Interviewer: What chemical problem does this site pose?

Designer: The target is the fungal N-terminal domain-containing protein from Herpotrichiellaceae. The site is mostly helical and mixes acidic residues, arginines and nonpolar patches, so a binder must answer charge and cover greasy surface at once. The binder is a nanobody, which reaches the target through three loops. All structures and outcomes here come from a prediction model's view of the interface; nothing is measured in a laboratory.

Interviewer: What are the starting sequences?

Designer: Both chains are numbered sequentially as shown.
Target: MDLLLREEAGRAQDISEILNAVRNNDLDHEQDITLAITGLNGLSWALRELNRQIDAVNGRLRKTFANDLKLLQHSVAFTLQDVWTILGRLPRVAIAADYQDAWKELVRYCTNMGKQTLDMRLKTYELFACSLCKVLQR
Starting nanobody: EVQLQASGGGLVQPGGSLRLSCAASGIIFRWSIFSWYRQAPGKQREVVATIRISGGTEYQDSVEGRFTISRDMAKNTVYLQMNSLKPEDTAVYFCNAEEIRGPPEDYWGQGTQVTVSS

In silico complex, binder last:
């Protein structure tokens, strides 16, 4: 169970590192890209913290918690995989225009998926993860 | 086209050290996750160490504290520093790369033999 949280936290950090390169090549959108980077790093931290707290539990996890955890994990995994796929279209020798196109595609993806910005969606997952941490502390 | 050239194996005594290298070409090195795997005779291949795109590292419990994965962006090379070697570390070691792409694809290097015996 905890291996998936650790993996998605790692993927969020990987995407954050790629978006640093996108930001360096798209100064017109620097602030919006920074919000996405901050969202990825916040989500990564929250997933690692949740994993740490699950590992510390003495006893079995309640079924309702396990179902909520599964929902969080799948939602995060789908979003990060879609972002990964979009960034995976970068050519092996990329120029500034390629990075700008990648950001444009990420914005289009978010618009098509319910008109949330990427940072807002990532914040939703972070808050969900934090809420599960609070359940474990009770 | 994609090439991962693993080297640096050999015969060492228990407690000794080796440094493995994996030179990569034909991929986007900075946007790749690199791992070292090992396979002992009659056993399944298992992951030993991973270095992620972010630079984050992950280790199998049995090698943590003894092995260090690193990379050199200028040389497009991944390293595995193996210290305090034990006979249980005897295996063929393989490097693996997962490049950021739409469909997931792994690339594998040829193995390099590490033998730890007294």
């Amino acid at each position: 169970m905890d291996l998936l949280l650790r993996e998605e936290a790692g993927r969020a950090q990987d995407i954050s590192e790629i978006l640093n390169a996108v930001r360096n090549n798209d100064l017109d959108h620097e602030q919006d890209i920074t919000l996405a980077i901050t969202g990825l790093n916040g989500l990564s931290w929250a997933l690692r913290e949740l994993n740490r707290q699950i590992d510390a539990v003495n006893g079995r996890l309640r079924k309702t918690f396990a179902n909520d955890l599964k929902l969080l994990q799948h939602s995060v995994a789908f979003t990060l995989q879609d972002v990964w796929t979009i960034l995976g279209r970068l050519p092996r020798v990329a120029i500034a225009a390629d990075y700008q196109d990648a950001w444009k595609e990420l914005v289009r993806y978010c618009t098509n998926m319910g008109k949330q910005t990427l940072d807002m969606r990532l914040k939703t997952y972070e808050l969900f993860a934090c809420s599960l941490c609070k359940v474990l502390q009770r | 086209e994609v090439q991962l050239q693993a080297s640096g194996g050999g015969l060492v005594q228990p407690g000794g050290s080796l440094r493995l290298s994996c030179a990569a070409s034909g991929i986007i090195f900075r946007w790749s996750i690199f791992s070292w795997y090992r396979q002992a005779p009659g056993k399944q291949r298992e992951v030993v160490a991973t270095i992620r795109i972010s630079g984050g590292t992950e280790y199998q419990d049995s090698v943590e504290g003894r092995f260090t994965i690193s990379r050199d962006m200028a040389k497009n090379t991944v390293y595995l520093q193996m210290n305090s070697l034990k006979p249980e570390d005897t295996a063929v070691y393989f490097c693996n790369a997962e490049e950021i792409r739409g469909p997931p694809e792994d690339y594998w290097g040829q193995g390099t033999q590490v033998t730890v015996s007294s």

Designer: In the starting model, the binder's first loop places W31 on the target's E17, I18 and A21, while R30 hydrogen-bonds to Y99. In the second loop, R52 pairs with the acidic E7 and D14. In the third, E99 pairs with the target's R92, and I100 covers W84, L87 and G88. A mutant replaces this working design only if it is predicted to be better; otherwise the next one starts from the same place.

Interviewer: Take the second loop first: R to N at position 52 with S to D at position 54. What happens?

Designer: Together they are predicted to weaken binding greatly, so the working design stays. R52 had salt bridges to the target's E7 and D14, and S54 packed on Q13 with a backbone hydrogen bond to D14. Neither new side chain can be placed reliably. A likely reason is charge: N cannot replace R's positive charge, and D adds a negative one near acidic residues.

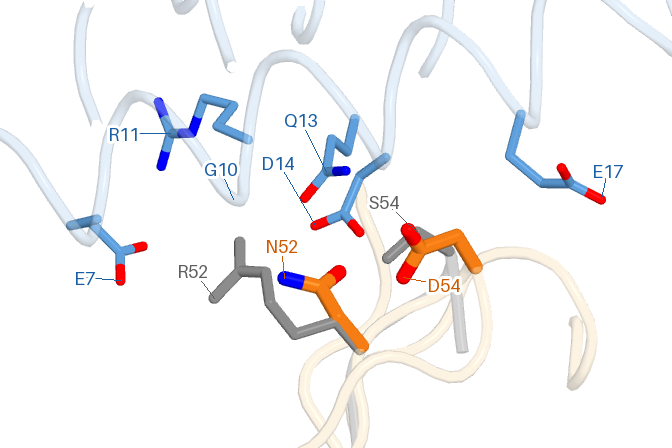
R to N at position 52 and S to D at position 54, old side chains gray and new ones orange, laid onto the earlier pose beside the target's E7, Q13, D14 and E17 in blue. Dashes in these pictures mark polar contacts in a single prediction; the discussion ignores those that don't recur across predictions.

Interviewer: And R to N at position 52 with I to T at position 28?

Designer: Predicted affinity is far lower, and neither mutation is kept. I28 packed on the target's R92, and R52 paired with E7 and D14; the model settles on no dependable position for either replacement. Losing the positive charge may again matter, but the pair doesn't show how much each mutation contributes.

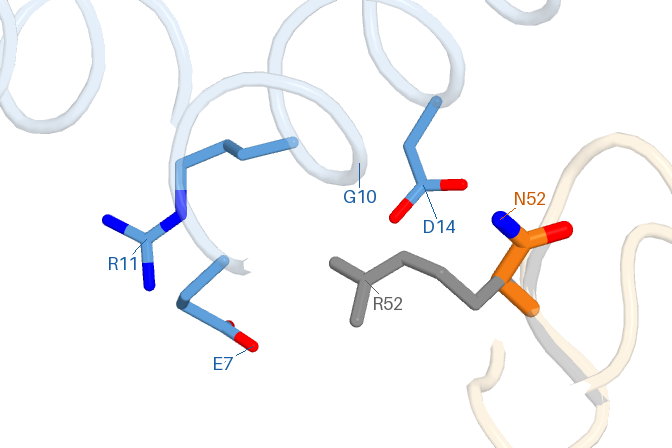
R to N at position 52, laid onto the earlier pose near the target's E7, G10, R11 and D14.

Interviewer: Next, R to V at position 30 and W to D at position 31.

Designer: This mutant is expected to hurt binding badly, and the working design is unchanged. R30's hydrogen bond to the target's Y99 disappears, and V30 finds no lasting partner. W31 covered E17, I18 and A21, whereas D31 only grazes I18. Plausibly, a charged side chain suits that nonpolar patch poorly, and D also sits near the acidic E17.

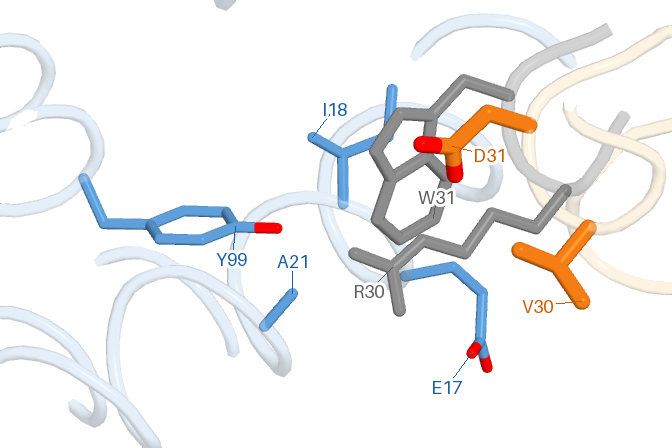
R to V at position 30 and W to D at position 31, near the target's E17, I18, A21 and Y99.

Interviewer: What about I to F at position 33?

Designer: It is predicted to diminish binding strongly, so I33 remains. I33 made only slight contact with the target's D14 and W84, and F33 packs on both. Yet I53 loses its packing on E17, and the binder's E58 comes close to the target's E7, like charge facing like. The larger ring may force neighbors to shift, costing more than it gains.

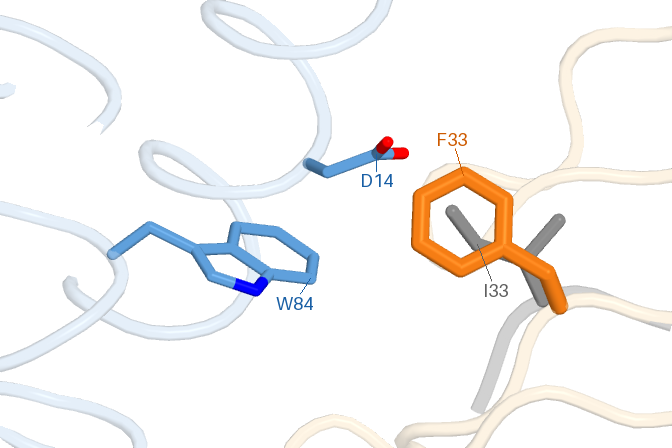
I to F at position 33, near the target's D14 and W84.

Interviewer: R to P at position 30, on its own?

Designer: Predicted binding is reduced, clearly though less drastically than in the mutants so far, and R30 stays. R30's hydrogen bond to the target's Y99 goes, and P30 only brushes R92. G26 also loses its backbone hydrogen bond to R92, and W31 its packing on E17. P's side chain has no polar group to replace the bond to Y99.

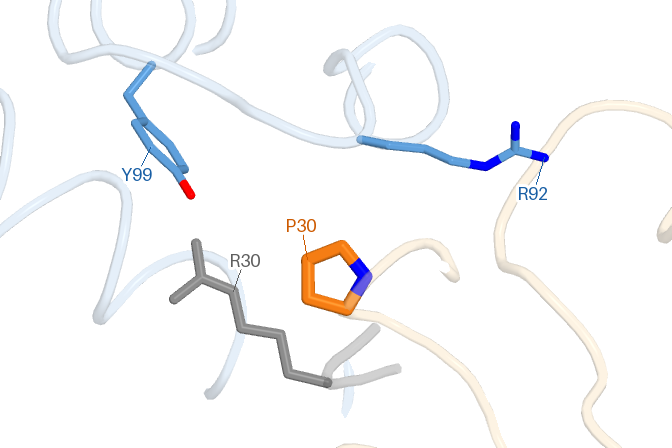
R to P at position 30, near the target's R92 and Y99.

Interviewer: Then I to T at position 28 with W to L at position 31.

Designer: The pair is expected to hurt binding severely, and neither is carried forward. T28 still packs on the target's R92 and adds a hydrogen bond to its backbone. L31, however, keeps only I18 of W31's three partners, and R52 loses its salt bridge with E7. L is nonpolar but smaller than W and not aromatic, which may explain the thinner coverage.

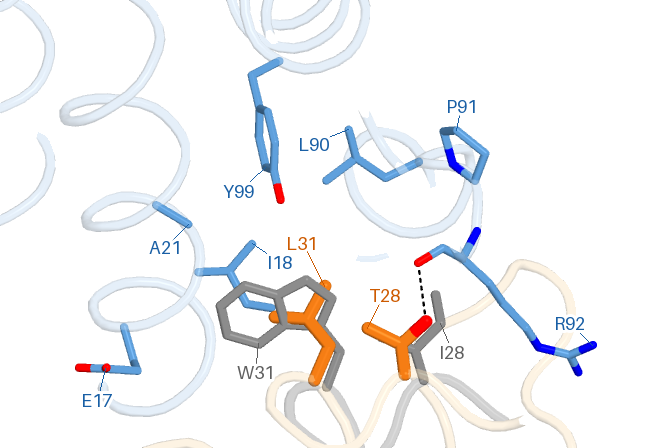
I to T at position 28 and W to L at position 31, near the target's E17, I18, A21 and R92.

Interviewer: R to K at position 52 keeps the positive charge. How does it do alongside Y to H at position 107?

Designer: Predicted affinity drops sharply, and both original residues stay. R52 bridged the target's E7 and D14, while Y107 lightly touched R92; neither K52 nor H107 settles into a reliable position. If K52 contributes to the loss, positive charge alone is not enough there, but this mutant cannot separate the two mutations.

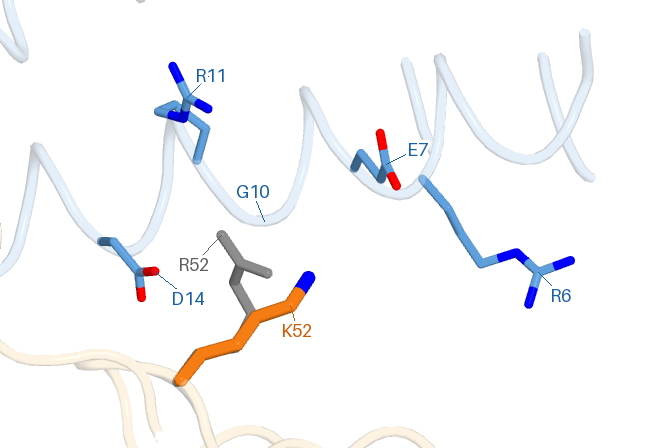
R to K at position 52, near the target's E7, G10, R11 and D14.

Interviewer: Now W to F at position 31 with G to S at position 102.

Designer: Predicted binding is improved, and both mutations enter the working design. F31 gives up W31's contact with the target's E17 but still covers I18 and A21. S102 packs on T85 and G88, which G102 hardly reached, and forms a backbone-to-backbone hydrogen bond with G88. Y107 now hydrogen-bonds to R92. F stays aromatic and nonpolar, which plausibly suits the patch, though the credit can't be divided.

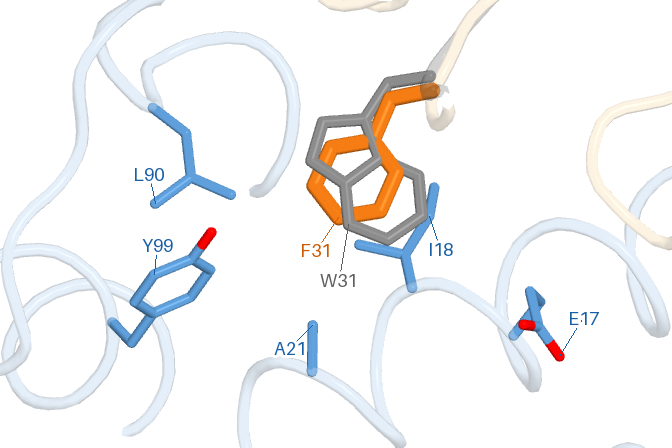
W to F at position 31, near the target's E17, I18, A21, L90 and Y99.

Interviewer: From that new working design, I to V at position 100?

Designer: Predicted binding is essentially unchanged, so I100 is retained. V100 still packs on the target's I18 and W84 but loses L87, consistent with its smaller side chain. S102 trades its packing on T85 for a hydrogen bond to that residue's backbone.

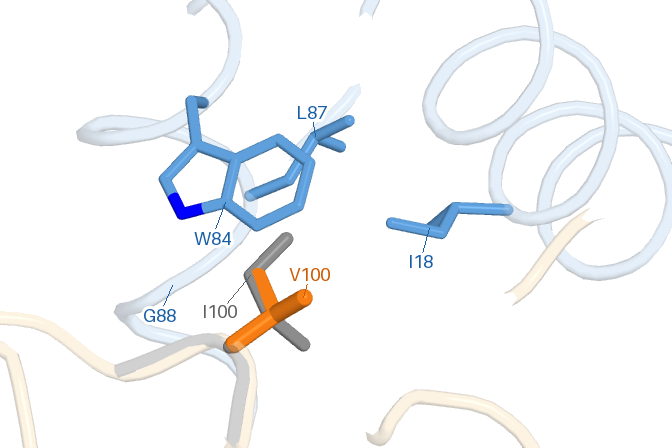
I to V at position 100, near the target's I18, W84, L87 and G88.

Interviewer: S to N at position 54?

Designer: This one is predicted to weaken binding by a wide margin, and S54 stays. The contacts don't explain it: N54 still packs on the target's Q13 and keeps the backbone hydrogen bond to D14. N is larger than S, but the model shows no resulting clash or lost partner.

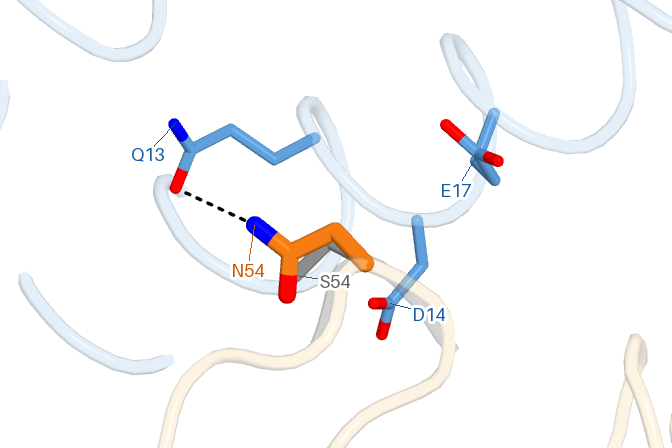
S to N at position 54, near the target's Q13, D14 and E17.

Interviewer: Back to position 100, this time I to N.

Designer: It is predicted to boost binding, and N100 joins the working design. Packing on the target's L87 goes, but I18 and W84 stay covered, and the N side chain hydrogen-bonds to the backbone of W84 and G88. Those bonds are the likely benefit, since I has no polar group to make them.

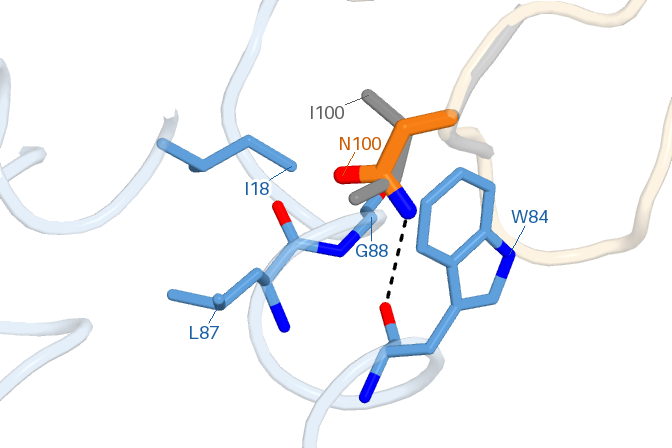
I to N at position 100, near the target's I18, W84, L87 and G88.

Interviewer: What do I to L at position 27 and E to D at position 105 do together?

Designer: Very little: predicted affinity is about level, and neither is adopted. Both original residues only skim the target's R92. L27 does the same, and D105 has no lasting contact. Each swap preserves the side chain's general character, at positions that carry little of the interface.

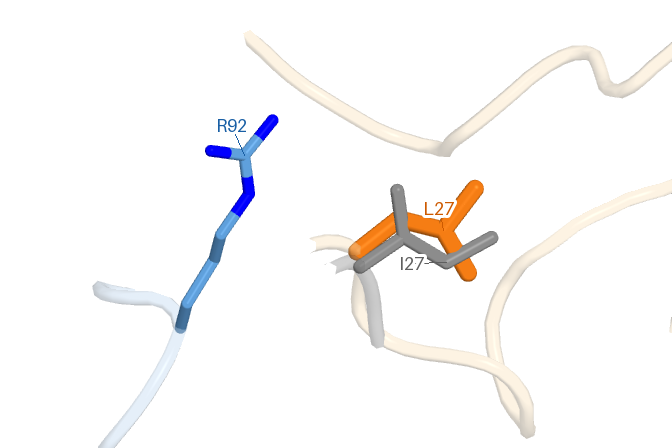
I to L at position 27, near the target's R92.

Interviewer: S to G at position 54, plus E to S at position 99?

Designer: Together they are expected to hurt binding greatly, so both are dropped. G54 loses the packing on the target's Q13 and the backbone hydrogen bond to D14. S99 loses the salt bridge with R92, as an uncharged residue must, and N100's hydrogen bonds vanish too. A new salt bridge from the binder's E98 to the target's R11 doesn't make up for this.

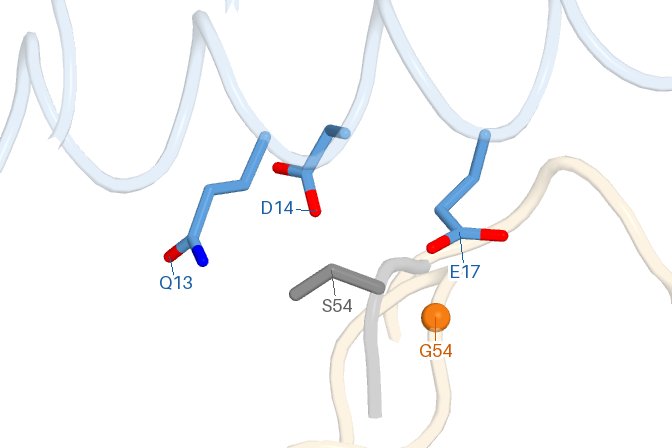
S to G at position 54, near the target's Q13, D14 and E17.

Interviewer: I to L at position 28 and R to L at position 52?

Designer: Predicted binding is much reduced, and the working design keeps I28 and R52. There, I28 packs on the target's R92, and R52 packs on G10 and D14 and pairs with D14. Neither L is placed reliably. L at position 52 cannot form a salt bridge, a probable part of the loss.

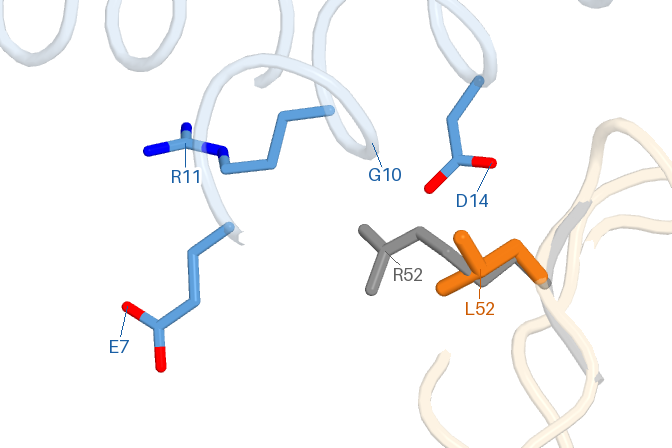
R to L at position 52, laid onto the earlier pose near the target's E7, G10, R11 and D14.

Interviewer: E to T at position 99 by itself?

Designer: It is predicted to diminish binding heavily, and E99 stays. The salt bridge with the target's R92 is gone, and T99 only grazes W84. N100 also loses its hydrogen bonds to the backbone of W84 and G88, and R101 its packing on R92. T has no negative charge to offer R92, the simplest explanation.

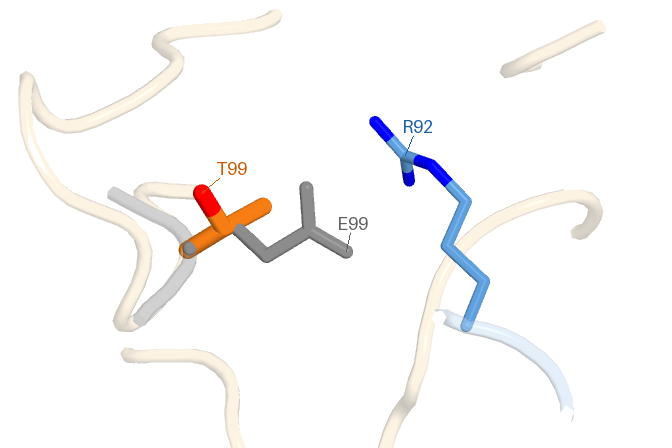
E to T at position 99, near the target's R92.

Interviewer: And N to W at position 100?

Designer: Predicted affinity is far lower, so N100 remains. W100 packs more widely, on the target's I18, W84, L87, G88 and L90, but gives up N100's backbone hydrogen bonds. Elsewhere, G26 loses its bond to R92, R30 its bond to Y99, and I53 its packing on I18. W's bulk probably disturbs the surrounding fit.

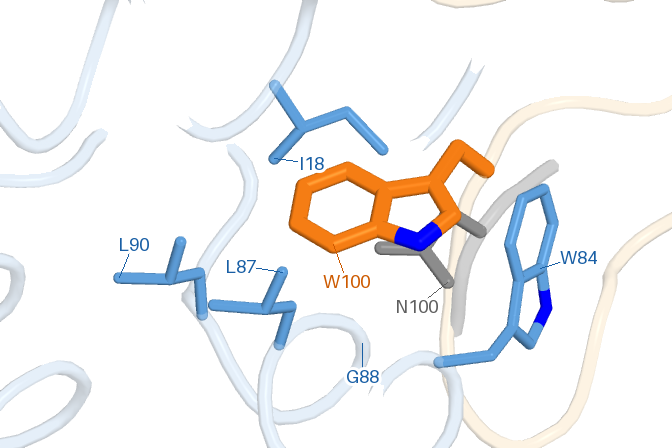
N to W at position 100, near the target's I18, W84, L87, G88 and L90.

Interviewer: I to L at position 28 again, now with R to S at position 52?

Designer: The mutant is expected to hurt binding badly, and nothing is carried forward. R52's salt bridge with the target's D14 and I28's packing on R92 have no dependable replacement. S is small and uncharged, so it cannot do R's job, though L28 may contribute.

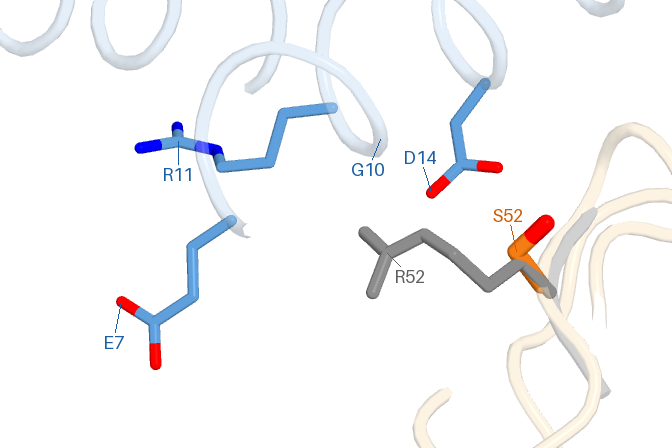
R to S at position 52, laid onto the earlier pose near the target's E7, G10, R11 and D14.

Interviewer: F to Q at position 31?

Designer: That is predicted to weaken binding strongly, and F31 stays. Q31 still packs on the target's I18 but loses A21, and G26 loses its backbone hydrogen bond to R92. Q is polar and not aromatic, a likely mismatch for this nonpolar patch.

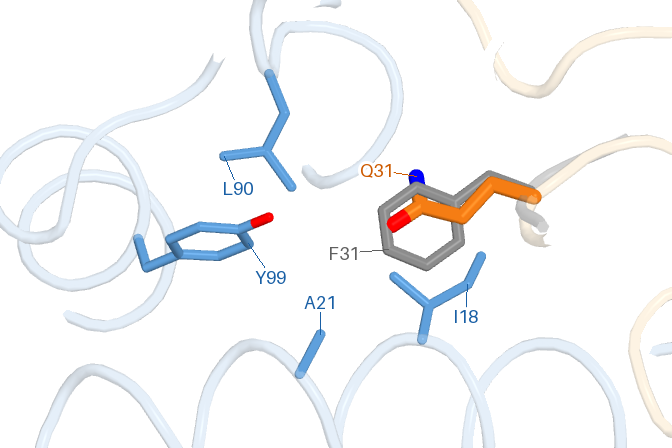
F to Q at position 31, near the target's I18, A21, L90 and Y99.

Interviewer: So which design finishes best?

Designer: The one carrying F31, N100 and S102, predicted to be far better than the start.
Final nanobody: EVQLQASGGGLVQPGGSLRLSCAASGIIFRFSIFSWYRQAPGKQREVVATIRISGGTEYQDSVEGRFTISRDMAKNTVYLQMNSLKPEDTAVYFCNAEENRSPPEDYWGQGTQVTVSS

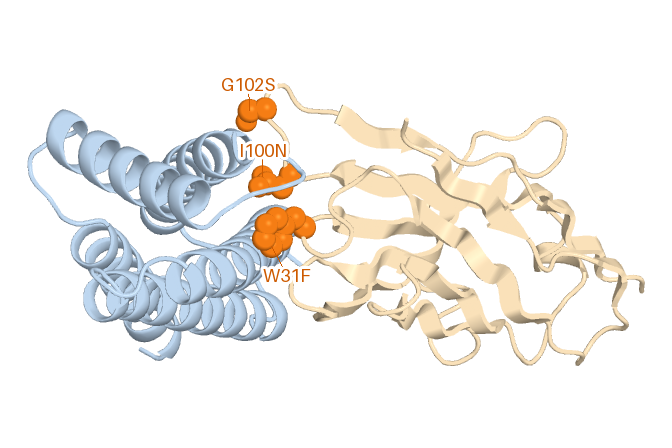
The whole final complex, target pale blue and nanobody pale orange, with the changed side chains as orange spheres.

Interviewer: What does this target want from a binder?

Designer: The predictions favor an aromatic, nonpolar residue at position 31, over the target's I18 and A21. F is in the best design, though it arrived with S102; D, L and Q all accompany large losses, Q on its own.

At position 100, they favor a modest side chain that covers I18 and W84 and also hydrogen-bonds to the backbone. N does both, V merely matches I, and W is too disruptive.

E99 should keep its negative charge for the target's R92, and R30 its hydrogen bond to Y99. R52 looks important opposite D14: N, K, L and S all fail there, but always beside another mutation. S54 is best left alone, even though the loss with N is unexplained, and I33 should not grow to F. S102 looks useful against T85 and G88, but is never tested apart from F31.

The broad lesson is to match charge at the rim, keep the greasy patch covered, and avoid bulk that costs neighboring contacts.